# Mutating a nanobody against a Leptospiraceae dioxygenase

Our starting design is a nanobody that sits against a helix and the neighbouring loops and strands of its target, a dioxygenase from Leptospiraceae. Every structure and binding effect here is computed rather than measured.

The target sequence: MIIVEGIDYIVIPTGDLDSTVKFYSELFDFETIEERSGEFAIMGLDNVNIKLLQLSGTKGALNDTKSPVISFVLDVDDFTEAIGELESKSIQIVKGPESRDGGEFLHFLDPSGNIIEINYKES

The starting nanobody: DVQLQASGGGSVQAGGSLRLSCVASQNVSSFSSLGWYRQVPGSQRERVALIVNDKTYYAGSVEGRFTISRDNAKNSIYLQMNNLKPEDSAVYYCRAKRSEAYWGQGTQVTVSS

Folding the sequences together gives this model.
């Protein structure tokens, strides 16, 4: 048995590190914890860390998944406000909004073509 | 206050069409989101179609079959429902939101096989 104390970070492949750091900072208010230029950035929001890993020459991997790499639960009163925010930033919504398990979700693309899910659950 | 009056529901056989209308007491262009929702007894209300700042979004179960639109001159929101299926049977509610959300009273759609 191996005992896990928690998640350190979720690795997200990225094609352009600088623009992707800016994207997560501006959309979700992630702040950079550690950065190595051209290689990676580790960003944090509350208890969630992501590692944006710069991939060179891996064009197909950035374009090829139909599954989200991560799902963020939102603290919003109305999910349509999140949709409006995505629209104001010209972010491409690729699935939803749709109802699921007493809430809603949608999928959108980050600058590297990763599918990101956001969801809302009524509490 | 804002009032929404939904109409156009009814009974139809599978494969048929209906057009729902929702008339607002205020200019529909003043709302940041406009939508149609549906509810089957015993289930939670679900979003069917949505307009947010002139862009439209649909639930996957209705995409390609339903079309949401608005007519600013008539202060109306519409839902064109084509190729209806029995699972589309529900009470349909229109919704308009700016700072607060406002709901219509609902209109029943019944699709028989």
């Amino acid at each position: 048995m191996i005992i896990v104390e928690g998640i350190d970070y979720i690795v997200i492949p990225t094609g352009d590190l600088d623009s992707t750091v800016k994207f997560y900072s501006e959309l979700f208010d992630f702040e950079t914890i550690e950065e190595r230029s051209g290689e990676f950035a580790i960003m944090g929001l509350d208890n969630v860390n992501i590692k944006l890993l710069q991939l060179s020459g891996t064009k197909g991997a950035l374009n090829d998944t139909k599954s989200p790499v991560i799902s963020f639960v939102l603290d919003v009163d109305d999910f349509t406000e999140a949709i409006g925010e995505l629209e104001s930033k010209s972010i491409q919504i690729v699935k939803g909004p749709e109802s699921r398990d007493g809430g809603e979700f949608l999928h959108f693309l980050d600058p590297s073509g990763n599918i990101i899910e956001i969801n809302y659950k009524e509490s | 206050d804002v009032q929404l009056q939904a109409s156009g529901g009814g009974s139809v056989q599978a494969g048929g069409s209906l057009r729902l209308s929702c008339v607002a007491s205020q200019n529909v262009s003043s709302f940041s989101s406009l939508g149609w929702y549906r509810q089957v007894p015993g289930s939670q209300r679900e979003r069917v179609a949505l307009i947010v700042n002139d862009k439209t979004y649909y639930a996957g179960s209705v995409e390609g079959r339903f079309t949401i639109s608005r007519d600013n001159a008539k202060n109306s929101i519409y839902l064109q429902m084509n190729n209806l299926k029995p699972e589309d049977s529900a009470v349909y509610y229109c919704r308009a939101k700016r700072s607060e959300a406002y709901w219509g009273q609902g209109t029943q759609v019944t699709v028989s096989s």

Numbering runs sequentially along each chain, without an antibody scheme. The binder's CDR2 covers target T80, I83, E87, I93 and P97, and the backbone of its G60 hydrogen-bonds to target E98. Around this patch, binder R47, R95 and K97 form salt bridges with target E104, D78 and E81, respectively.

1. We begin with S32A, at a CDR1 serine with no steady target contact. Looking at this mutation, the predicted binding verdict is unfavorable, so the starting design remains the running best. Alanine makes no lasting contact either, so the contacts don't explain the loss.

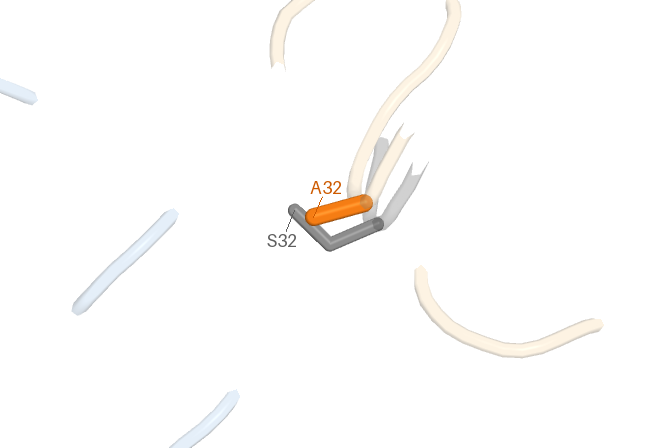
S32A is shown with the old side chain gray and the new one orange; target residues, blue in close-ups, are too distant to appear here. Here and below, any dashes link polar atoms that lie close in one sampled model; the text follows the consensus of the predictions, so the two can differ.

2. Next is K55Y, at a CDR2 lysine resting against target E87. Our model estimates that it greatly diminishes binding, and we keep lysine. The candidate has no reliable placement on the target; perhaps a rigid ring fits poorly where a flexible chain lay.

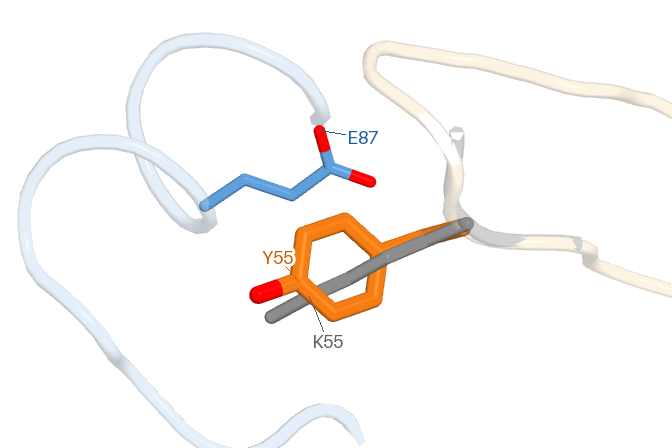
K55Y is overlaid on the earlier pose beside target E87.

3. This candidate pairs A59P, at a CDR2 alanine that grazes target E98, with R98G, at a CDR3 arginine without a steady partner. It is a stronger predicted hit than the running best, and we carry both mutations forward. Proline now sits against target E98, while glycine holds no contact. Proline may also steady the backbone, but we cannot divide the credit.

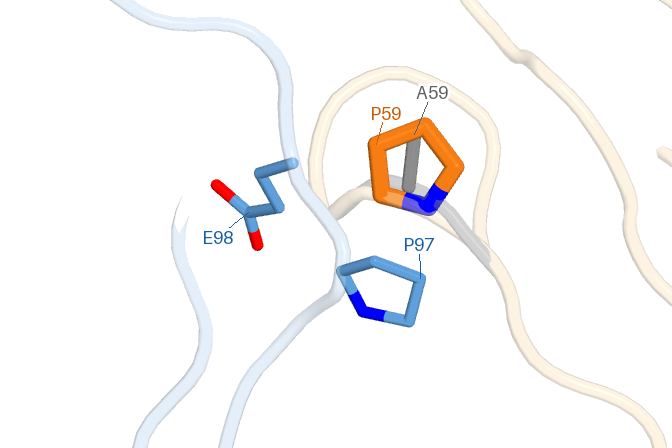
A59P is shown with target P97 and E98.

4. Now P59A removes that proline beside target E98, and K97W replaces the CDR3 lysine that lies against target D78 and bridges to E81. For this pair, the computed verdict is strongly unfavorable, and we keep neither. No dependable pose emerges, and either mutation could be responsible.

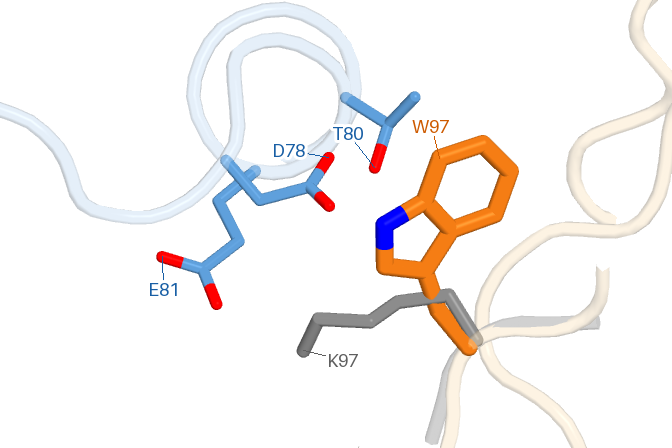
K97W is overlaid on the earlier pose near target D78, T80 and E81.

5. Here K97W, again replacing the lysine at target D78 and E81, comes with S33L, at a CDR1 serine that touches and hydrogen-bonds to target T80. Our model estimates that the pair sharply diminishes binding, so we drop both. The binder's placement is uncertain. Leucine lacks serine's hydroxyl, but its own effect isn't isolated.

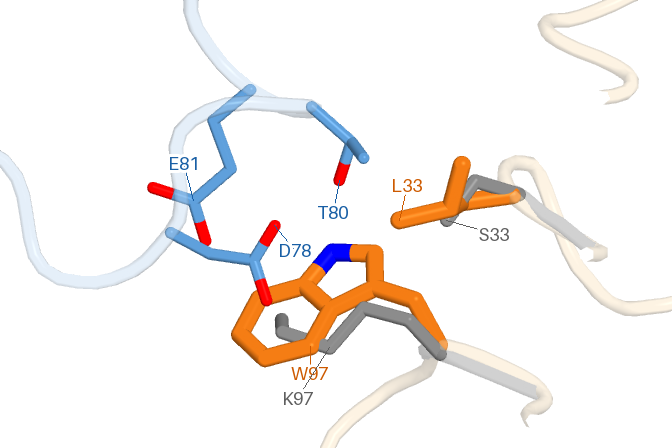
K97W and S33L are overlaid on the earlier pose with target D78, T80 and E81.

6. Now take K97W alone, at that same lysine facing target D78 and E81. This binder is a far weaker predicted hit than the running best, with no settled pose, so lysine stays. Tryptophan is therefore enough to cause a large loss, probably because a bulky neutral ring cannot supply the charge these acids favor.

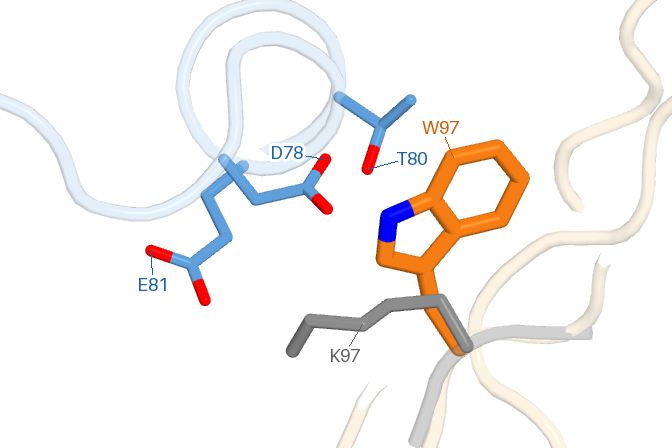
K97W is laid onto the earlier pose beside target D78, T80 and E81.

7. Y57N changes the CDR2 tyrosine that spans target I83, E87, I93 and P97 and hydrogen-bonds to E87. The predicted binding verdict is strongly unfavorable, and we keep tyrosine. The model cannot place this candidate with confidence. Asparagine is likely too short and polar to cover that largely hydrophobic patch.

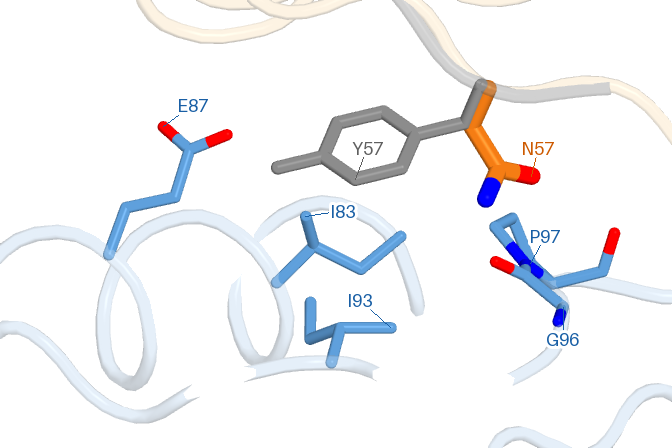
Y57N is overlaid on the earlier pose among target I83, E87, I93, G96 and P97.

8. L50Y alters a CDR2 leucine touching target T80. Our model estimates that it greatly reduces binding, so leucine stays. Without a trustworthy pose, we can only suspect that the ring crowds the interface.

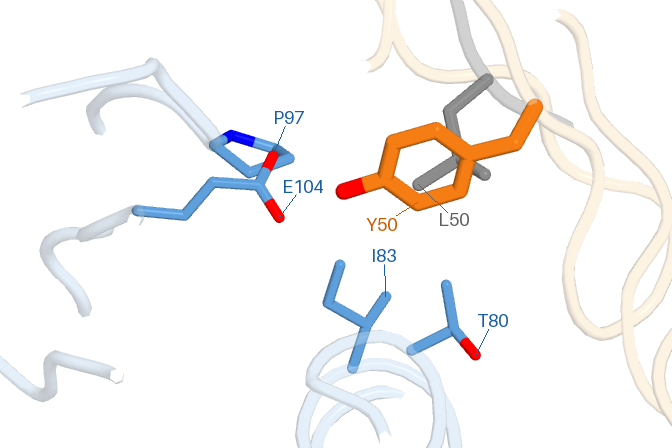
L50Y is shown with target T80, I83, P97 and E104.

9. V52T changes a CDR2 valine against target I83 and E87, while K97E reverses the charge facing target D78 and E81. This binder is a much weaker predicted hit than the running best, and we discard it. It sits differently: threonine meets target P97, E98 and E104, hydrogen-bonding to E104, while glutamate bridges to target K95 but lies against the like-charged E98. Repulsion at the original site may contribute to the move.

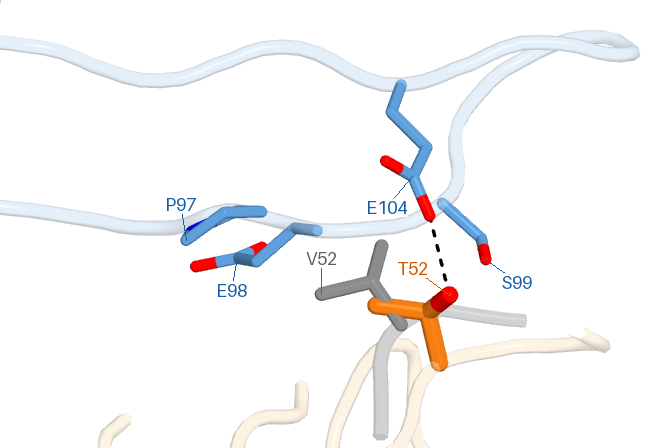
V52T appears with target P97, E98, S99 and E104, with the old binder laid onto the new pose.

10. V52L enlarges that valine beside target I83 and E87, and G98R restores arginine at a CDR3 position with no steady contact. Looking at the pair, the computed verdict is strongly unfavorable; neither is kept. Leucine retains I83 but loses E87, and arginine finds no partner. Binder S33 also loses its hold on target T80, and binder N53 its hydrogen bond to target E87. Leucine may wedge the surfaces apart, though arginine could contribute too.

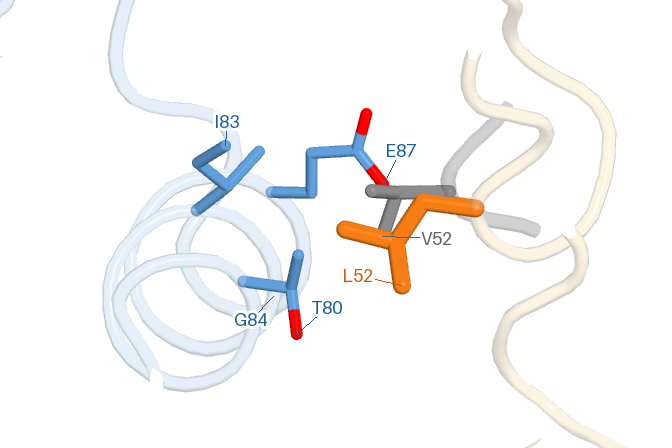
V52L is shown with target T80, I83, G84 and E87.

11. P59K replaces the CDR2 proline against target E98. Our model estimates that binding falls steeply, so proline stays. No convincing pose appears, despite the nearby acid. Since alanine and proline both fit here, the position may need something compact.

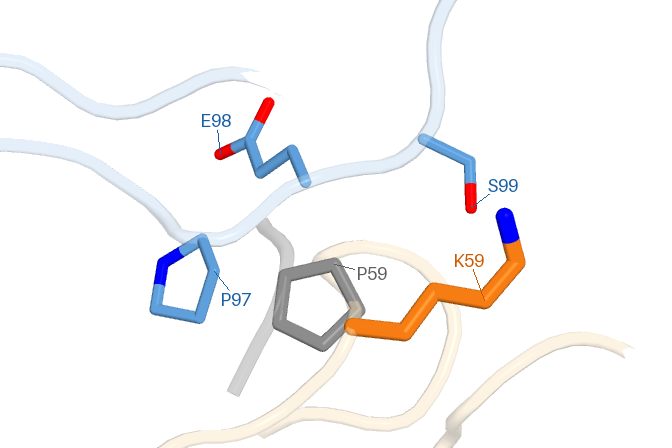
P59K is shown with target P97, E98 and S99.

12. K55Q returns us to the CDR2 lysine against target E87. This binder is a stronger predicted hit than the running best and takes its place. Glutamine touches the same residue, so contacts alone don't explain the gain. Given the tyrosine result, a slender polar chain seems to matter more than positive charge.

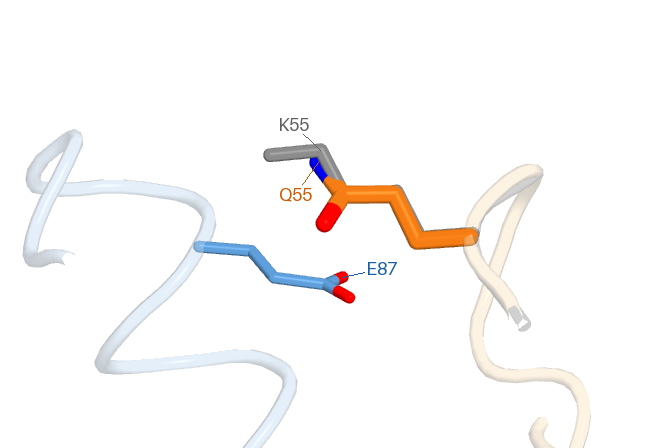
K55Q is shown beside target E87.

13. V52I adds one carbon to the CDR2 valine touching target I83 and E87. The predicted binding verdict is strongly unfavorable, and valine stays. The candidate finds no reliable pose, which suggests very little spare room against the helix.

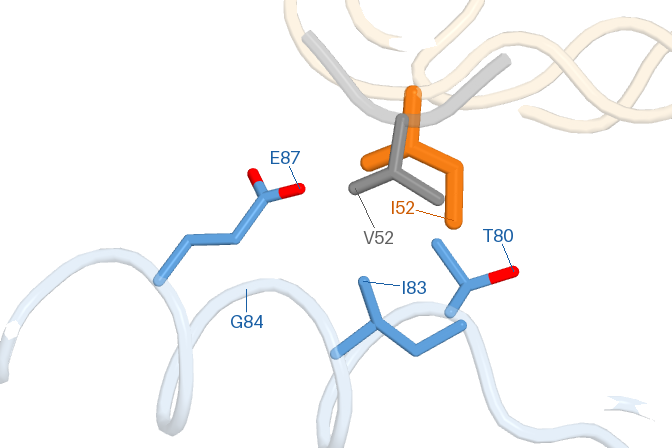
V52I is shown with target T80, I83, G84 and E87.

14. K97E now comes alone, at the CDR3 lysine engaging target D78 and E81. Our model estimates that it greatly diminishes binding, and we leave it behind. Its placement is unresolved; most likely, we have traded a salt bridge for repulsion between acids.

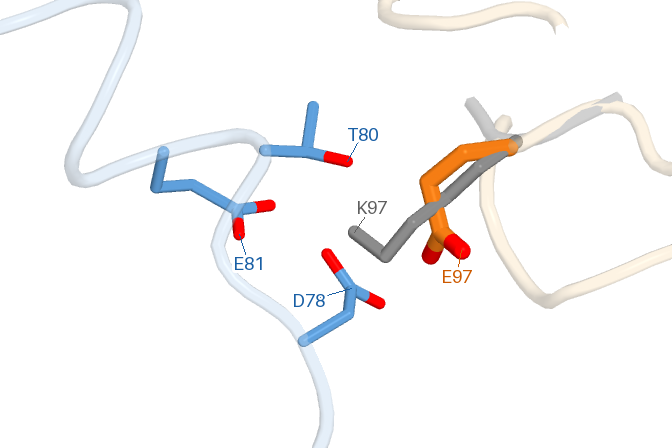
K97E is overlaid on the earlier pose near target D78, T80 and E81.

15. Y57K replaces the CDR2 tyrosine covering target I83, I93 and P97 and hydrogen-bonding to E87. This binder is a far weaker predicted hit than the running best, so tyrosine stays. There is no dependable pose. Lysine could in principle pair with E87, but like asparagine it lacks the broad ring this patch seems to need.

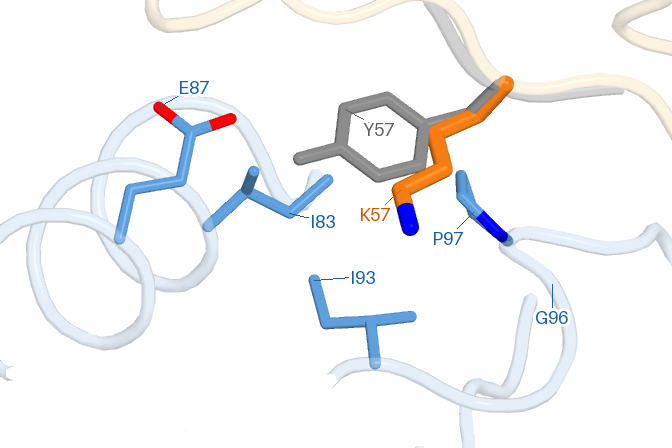
Y57K is overlaid on the earlier pose among target I83, E87, I93, G96 and P97.

16. L50M changes the CDR2 leucine, which in the running best touches target P97. Looking at this mutation, the predicted binding verdict is favorable, and we carry it forward. Methionine lies against target T80 and I83 instead, although binder framework residue Q44 loses its hydrogen bond to the backbone of target G102. An unbranched, flexible chain may follow the helix better than leucine or tyrosine.

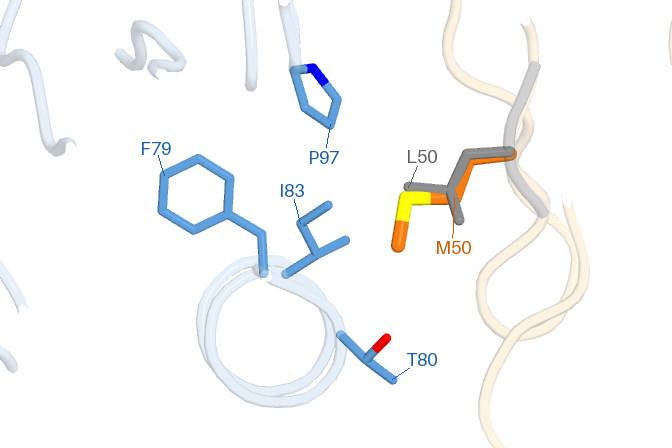
L50M is shown with target F79, T80, I83 and P97.

17. K97R puts arginine in place of the CDR3 lysine at target D78 and E81. Our model estimates that binding is about unchanged, so we keep lysine. Arginine bridges to target D77 and E81 and touches D78 and T80. Positive charge appears to be what counts, with the wider reach adding no clear benefit.

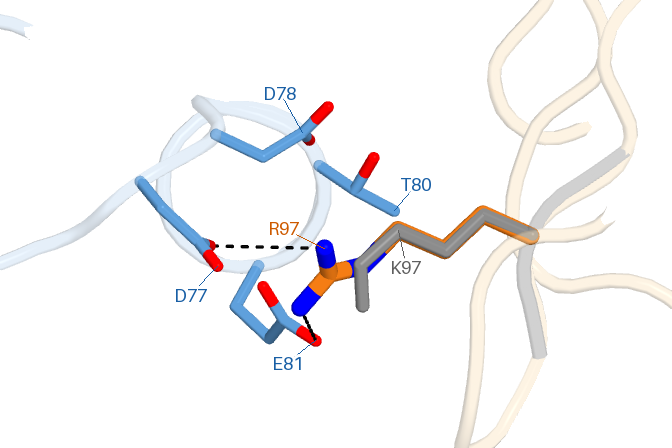
K97R is shown with target D77, D78, T80 and E81.

18. S33I replaces the CDR1 serine hydrogen-bonded to target T80, while K97W replaces the lysine at target D78 and E81. This binder is a far weaker predicted hit than the running best, and we keep neither mutation. It cannot be placed reliably. K97W alone does the same, so we learn little about isoleucine.

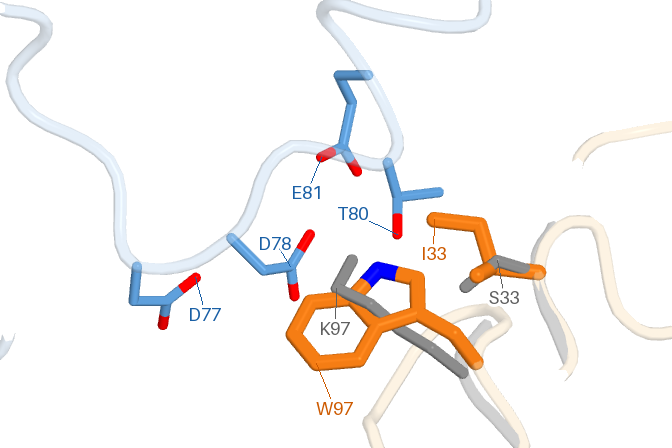
K97W and S33I are overlaid on the earlier pose with target D77, D78, T80 and E81.

The best design overall carries L50M, K55Q, A59P and R98G. It is predicted to bind far better than the start, and its interface is modelled with confidence.

Its sequence: DVQLQASGGGSVQAGGSLRLSCVASQNVSSFSSLGWYRQVPGSQRERVAMIVNDQTYYPGSVEGRFTISRDNAKNSIYLQMNNLKPEDSAVYYCRAKGSEAYWGQGTQVTVSS

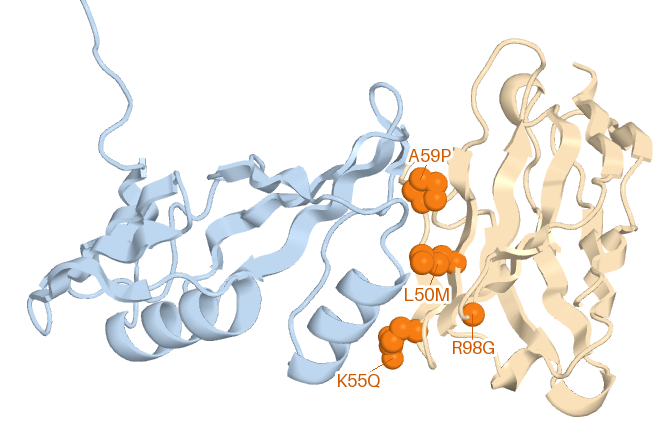
The final complex shows the target in pale blue and the binder in pale orange, with side chains that differ from the start as orange spheres.

So what does this target want from a binder? The predictions favor a closely fitted CDR2: tyrosine at 57 over target I83, I93 and P97, valine at 52 against target I83 and E87, and flexible methionine at 50 along target T80 and I83. They prefer glutamine at 55 beside target E87, which also takes hydrogen bonds from binder N53 and Y57. A compact residue suits binder position 59, though proline's gain comes only together with glycine at 98.

Around that core, the predictions favor lysine or arginine at binder position 97, facing the target's acids. The best design also retains the salt bridges of binder R47 and R95 and the hydrogen bonds of binder S33 and G60, none tested in isolation, and serine is preferred to alanine at 32. The predictions argue against aromatic bulk at binder positions 50, 55 and 97, an acid at 97, lysine at 59, a larger side chain at 52, and trading away the ring at 57.